Student: The target is holo-[acyl-carrier-protein] synthase: MVIGIGIDLVQISRFEQAATRHGARLLNRLFTGAEQARLRHYRSPGRHLAARFAAKEAAFKALRTGWGQGVVWQDVEIVGGGREPSSVVLSGRARDVAACLGITQMLVTLTHDGDYAMACVVATDGR

The starting minibinder is: HLSKAEREADLKELNAQYEQLKARYEKMDKDSPNGKAAARIIAKIDAVVAEGEVDLDEHALLLIDLSIAVSQ

In silico complex, binder last:
Amino acid sequence: MVIGIGIDLVQISRFEQAATRHGARLLNRLFTGAEQARLRHYRSPGRHLAARFAAKEAAFKALRTGWGQGVVWQDVEIVGGGREPSSVVLSGRARDVAACLGITQMLVTLTHDGDYAMACVVATDGR
Amino acid sequence: HLSKAEREADLKELNAQYEQLKARYEKMDKDSPNGKAAARIIAKIDAVVAEGEVDLDEHALLLIDLSIAVSQ
Repeated sequence: MVIGIGIDLVQISRFEQAATRHGARLLNRLFTGAEQARLRHYRSPGRHLAARFAAKEAAFKALRTGWGQGVVWQDVEIVGGGREPSSVVLSGRARDVAACLGITQMLVTLTHDGDYAMACVVATDGR
Repeated sequence: HLSKAEREADLKELNAQYEQLKARYEKMDKDSPNGKAAARIIAKIDAVVAEGEVDLDEHALLLIDLSIAVSQ
């Protein structure tokens, strides 16, 4: 059964401008060290960063009230991508919120085209 | 590095975005978990903009947090 769904659209150029303006403070707020380390394997890291940000936002929407229960950006980690499928890893309060909702699986797909990145997340009970 | 004029223009843009997000907050159920989180973030933004020299990075980061809290 689908328990939650989230979709998000991010303008790549606007995200890149924010990343340039705010630097490491922005990146460290939004991404784990592991997520940032993976970005050095990408030819165009800005669009991949924007897509992962969209995926995190979509995951928050799929968790519904997680933000109000203390879920932080780094509790939702987007792993894989590039040469392998992307997936969502939950930790901390995000994992607890998901468990309370009966979520056993979060499916994610990401894409980017032109100046936009998009992600969709479906939270399921594994059925 | 930003000039004084560039800093003032950036702050003006960030405050315009802030006003739009506050308008969405006013339509929320303020007793909901997300409504309470939005209220806390708004208080932090108000404190940031009250500083003699506004930390533009923190303002922008808090706007990102607020946008999630007011999203449905």

Where do they meet?

Tutor: Mainly along binder helix 3. Its L61, I64 and I68 cover a hydrophobic patch including target L26, F53, W67 and W73, while acidic binder residues pair with target R21, R25 and R29. All structures and binding changes here are computed, and none is confirmed by measurement.

Student: What does P33->I/A37->P/D57->F do?

Tutor: Computed binding drops sharply, with no reliable pose. Binder D57 had hydrogen-bonded to target H22 and paired with R25, which phenylalanine cannot do. Proline at 37 may also disrupt helix 2.

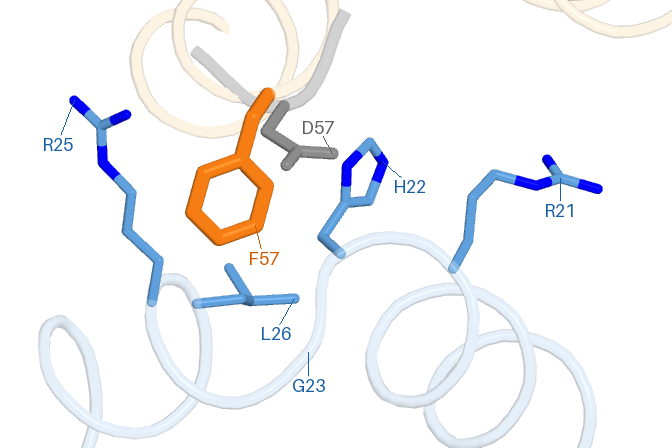
Binder D57->F near target H22 and R25, with the old side chain gray, the new one orange and target residues blue. Here and below, any dashes link polar atoms that lie close in one sampled model; the text counts only contacts that most of the models share.

Student: And D57->T/I64->M?

Tutor: That is expected to help, and becomes the incumbent. Threonine gives up the salt bridge to target R25 but keeps the H22 hydrogen bond. Isoleucine 64 touched target F53 and W73; flexible methionine reaches L26, L30 and F53, perhaps fitting the patch better. Either replacement could be responsible.

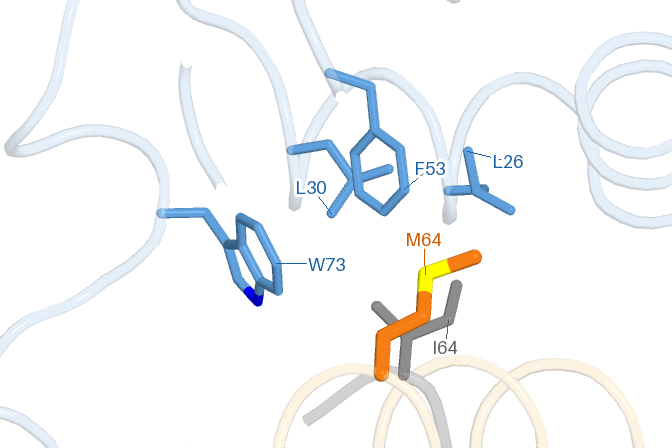
Binder I64->M with target L26, L30, F53 and W73.

Student: What about L61->F/D65->Y/I68->V?

Tutor: It is expected to hurt badly, and no convincing complex emerges. Binder L61 had nestled against target L26, R29 and L30, D65 had bonded to R29 and W73, and I68 had touched W67 and W73. The added rings may crowd this surface.

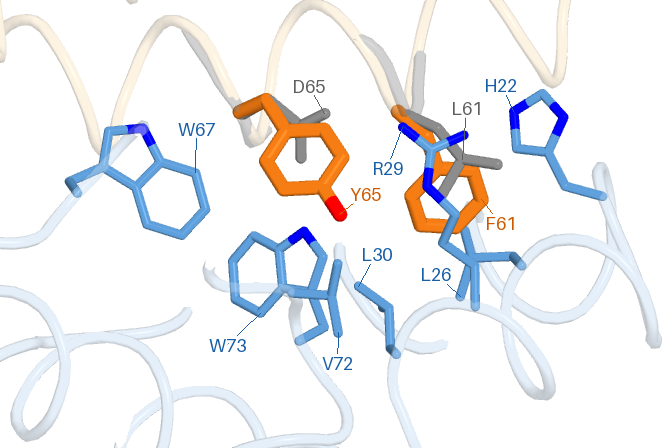
Binder L61->F/D65->Y overlaid on the earlier pose, with target L26, R29, L30, W67 and W73.

Student: How does T57->E/I68->M fare?

Tutor: Computed binding goes far down. Glutamate loses threonine's hydrogen bond to target H22. Methionine adds contact with target F60 and K61, but binder M64 leaves target F53, so the longer side chains may unseat the helix.

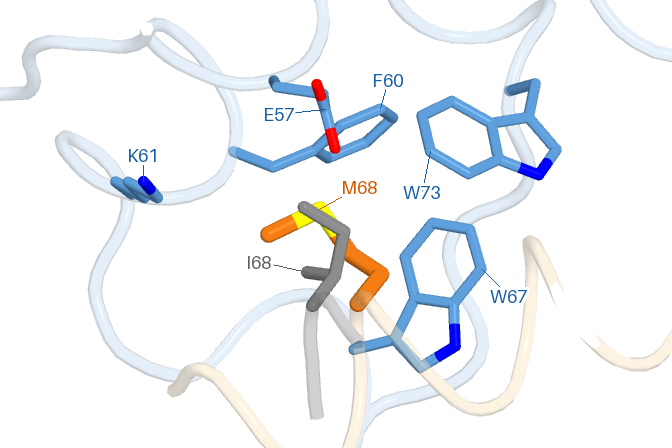
Binder I68->M with target E57, F60, K61, W67 and W73.

Student: And P33->I/I68->V?

Tutor: Computed binding goes up, giving a new incumbent. Valine keeps both target tryptophans and trades target E57 for F60, plausibly a better partner for a hydrocarbon. Position 33 only grazes the target before and after, while binder E13 gains a salt bridge to target R14. Neither replacement is isolated.

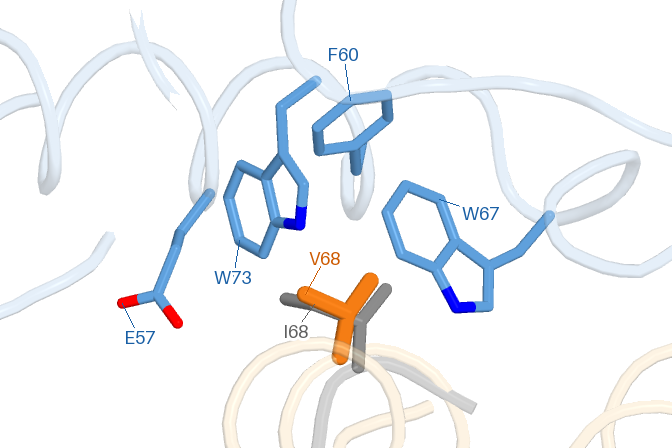
Binder I68->V with target E57, F60, W67 and W73.

Student: What happens with L61->F/V68->A?

Tutor: The pair is expected to hurt greatly. Phenylalanine shifts from target L30 toward R25, and alanine keeps the tryptophans but loses target F60. One may be too bulky, the other too small.

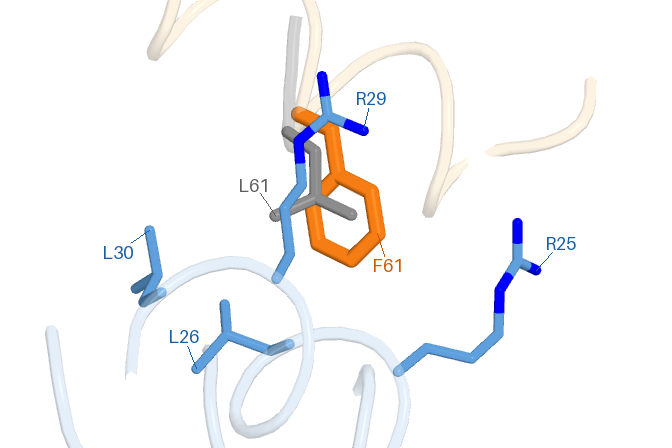
Binder L61->F with target R25, L26, R29 and L30.

Student: And E13->V/A69->Y?

Tutor: Computed binding falls steeply, and the binder docks differently. Position 13 exchanges its salt bridge with target R14 for contact with F60. Position 69, once brushing target W67, now lies against H22. These new contacts reflect relocation, so they say little about the original fit.

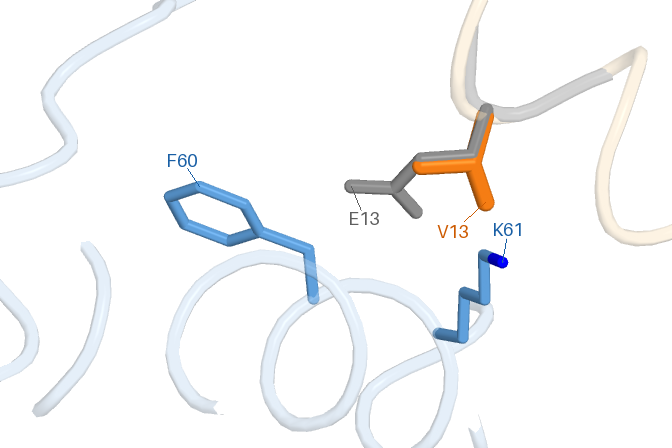
Binder E13->V, with the old binder overlaid on the new pose, near target F60 and K61.

Student: What of L56->S/D65->V?

Tutor: Down goes computed binding, by a lot, leaving no dependable pose. Binder L56 hardly reached target H22, but D65 had hydrogen bonds with W67 and W73. Valine's nonpolar side chain, which also favors helices only modestly, may be the problem.

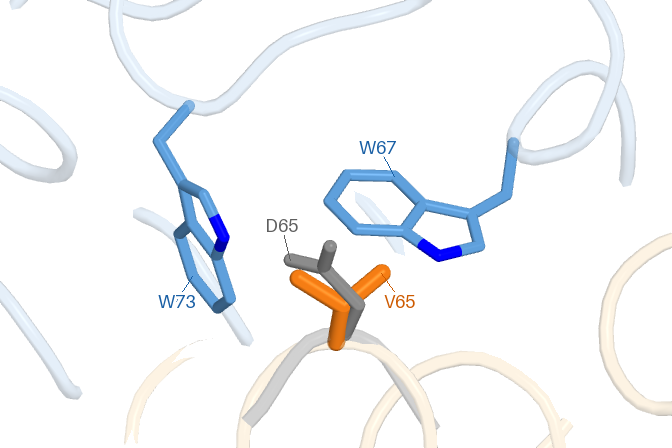
Binder D65->V overlaid on the earlier pose, with target W67 and W73.

Student: And L61->G/M64->L?

Tutor: This is expected to hurt severely, and the placement becomes uncertain. Glycine removes the side chain covering target L26, R29 and L30 and may loosen the helix. Leucine might also miss methionine's fit against target L30 and F53.

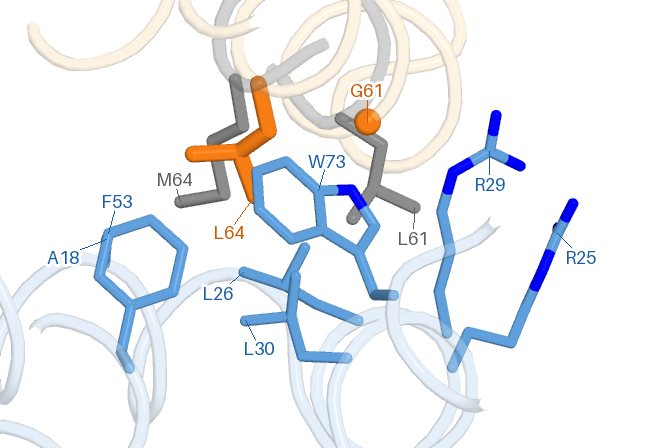
Binder L61->G/M64->L with target L26, R29, L30 and F53.

Student: How about D10->E/L56->I/M64->F?

Tutor: Computed binding goes down. Glutamate retains the salt bridge to target R21 and adds a hydrogen bond to H22, position 56 stays marginal, and phenylalanine adds target W73 to L30 and F53. Binder E13 loses target R14, but the contacts don't clearly explain the decline.

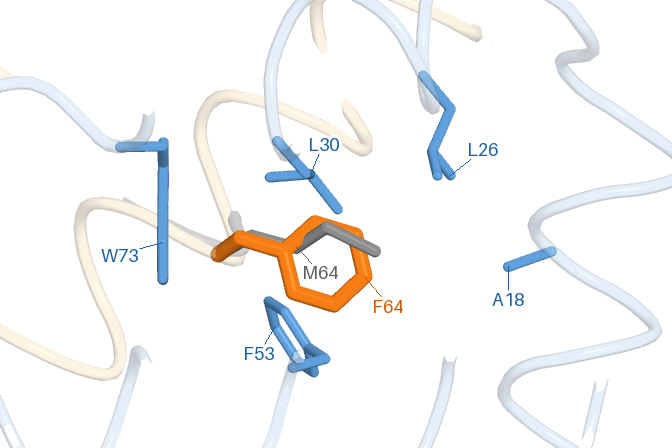
Binder M64->F with target L26, L30, F53 and W73.

Student: And Q17->S/L61->F?

Tutor: It is expected to hurt heavily, with no trustworthy pose. Binder Q17 only skimmed target R14, whereas L61 was well seated. Every variant with phenylalanine at 61 so far fares poorly, suggesting a space suited to leucine, though other replacements always accompany it.

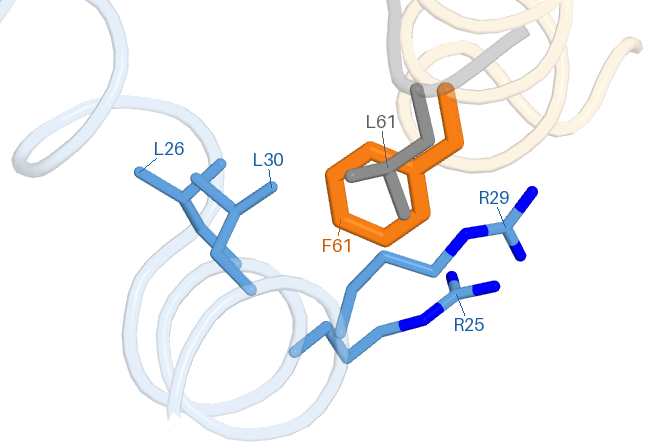
Binder L61->F with target R25, L26, R29 and L30.

Student: What does D10->I/A60->E/D65->E do?

Tutor: It is expected to help, and takes over as incumbent. Isoleucine 10 still touches target R21 but gives up the salt bridge, which binder E60 and E13 now supply. Where alanine merely rested against target H22, E60 also hydrogen-bonds. E65 lies against target W67 and W73 without aspartate's hydrogen bonds. The new polar contacts may outweigh the losses, which include binder E58's pairing with target R25.

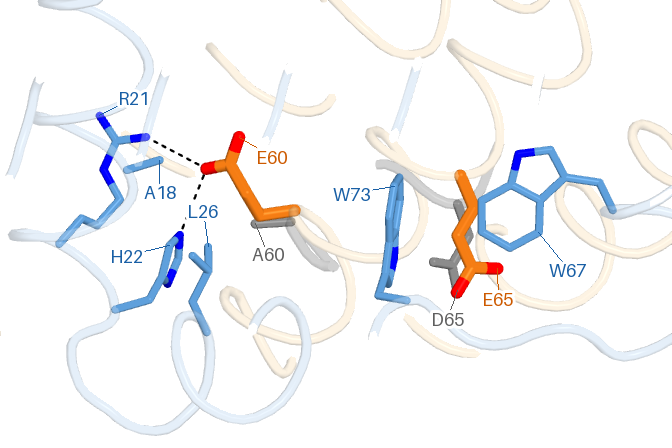
Binder A60->E/D65->E with target R21, H22, W67 and W73.

Student: And K4->P/L14->Y/S67->K?

Tutor: Computed binding is about level, so the incumbent stays. None of the original residues had a lasting target contact. Tyrosine hydrogen-bonds to target R21 and H22, but binder E60 loses its R21 salt bridge, perhaps canceling the gain.

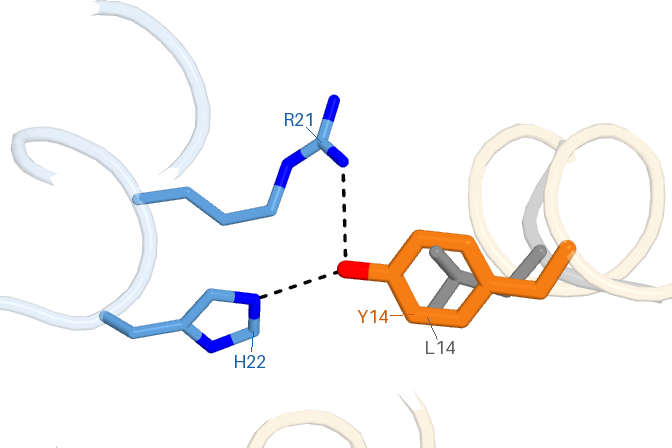
Binder L14->Y with target R21 and H22.

Student: What about L2->F/S67->K?

Tutor: Little change is expected. Phenylalanine newly leans on target R21, and lysine just brushes target D8, L9 and E57, while binder T57 loses target L26. These look like small exchanges at the rim.

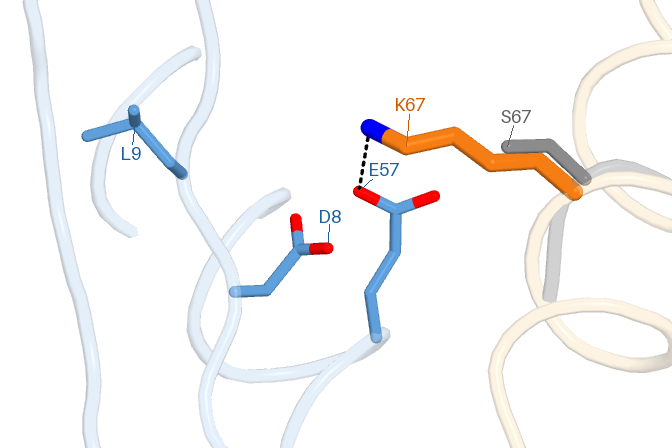
Binder S67->K with target D8, L9 and E57.

Student: And D55->G/E58->G?

Tutor: Computed binding plunges. Binder D55 paired with target R25 and E58 with R29, and the glycines hold neither. Lost charge pairing is a likely cause, possibly along with a floppier start to helix 3.

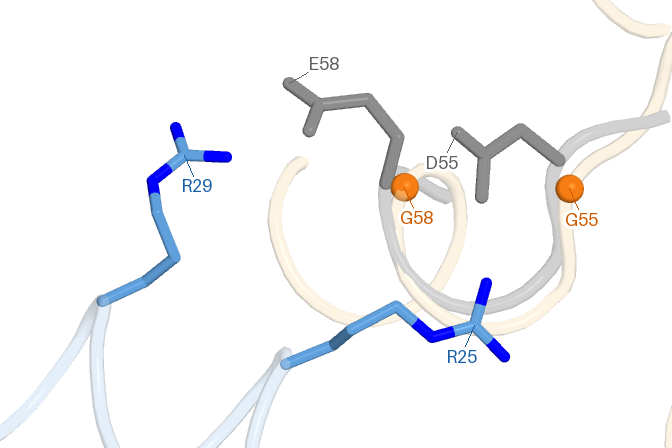
Binder D55->G/E58->G with target R25 and R29.

Student: How does E51->Q/S67->K fare?

Tutor: It is expected neither to help nor to hurt. Position 51 stays clear of the target, and lysine again only skirts target D8, L9 and E57, apparently too loosely to profit from their acidic groups.

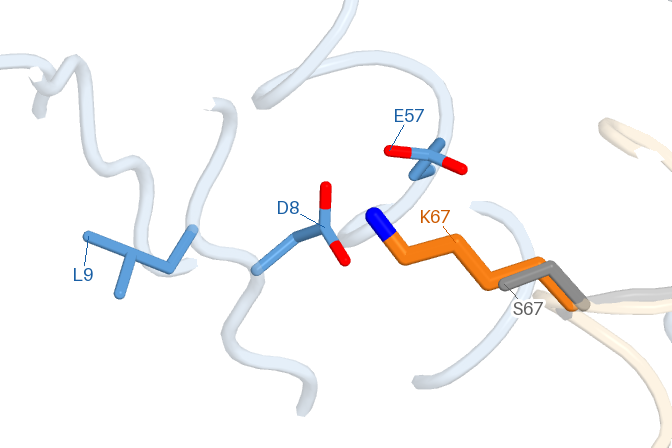
Binder S67->K with target D8, L9 and E57.

Student: And L14->Y/V54->P?

Tutor: Computed binding hardly moves. Position 54 has no stable contact either way, and tyrosine again hydrogen-bonds to target R21 and H22. The contacts don't reveal why that brings no gain.

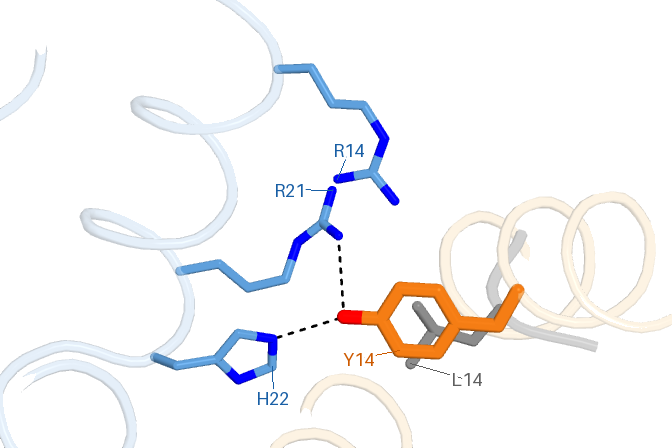
Binder L14->Y with target R14, R21 and H22.

Student: What about E65->Y/S71->H?

Tutor: That is expected to hurt substantially. Tyrosine keeps the target tryptophans and adds F60, but removes a negative charge from this basic site. Histidine loses serine's hydrogen bond to target K61. Either could matter.

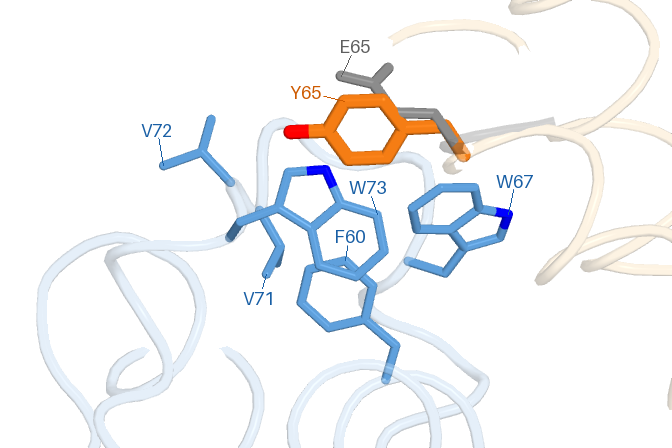
Binder E65->Y with target F60, W67 and W73.

Student: Which design comes out best, and what does this target want?

Tutor: The incumbent, carrying D10->I/P33->I/D57->T/A60->E/I64->M/D65->E/I68->V, has a confidently modelled interface and far better predicted binding than the start: HLSKAEREAILKELNAQYEQLKARYEKMDKDSINGKAAARIIAKIDAVVAEGEVDLTEHELLLMELSVAVSQ

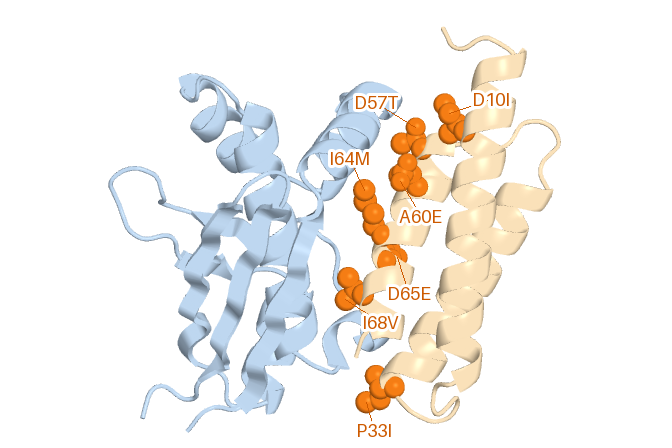
The final complex, with the target pale blue, the binder pale orange and changed side chains as orange spheres.

Tutor: The predictions favor a helix with medium-sized hydrophobic side chains: binder L61 against target R29 and L30, M64 against L30, F53 and W73, and V68 against W67. Around them they favor acids, with binder E13 and E60 at target R21, D55 at R25, E58 at R29 and E65 beside the tryptophans. Small hydrogen-bonding residues suit the edges, binder T57 at target H22 and S71 at K61.

They disfavor aromatic rings at binder 57, 61, 64 and 65, glycine at 55, 58 and 61, and methionine or alanine at 68, while extra rim contacts offer little. Since replacements always come in groups, each single-position preference remains an inference.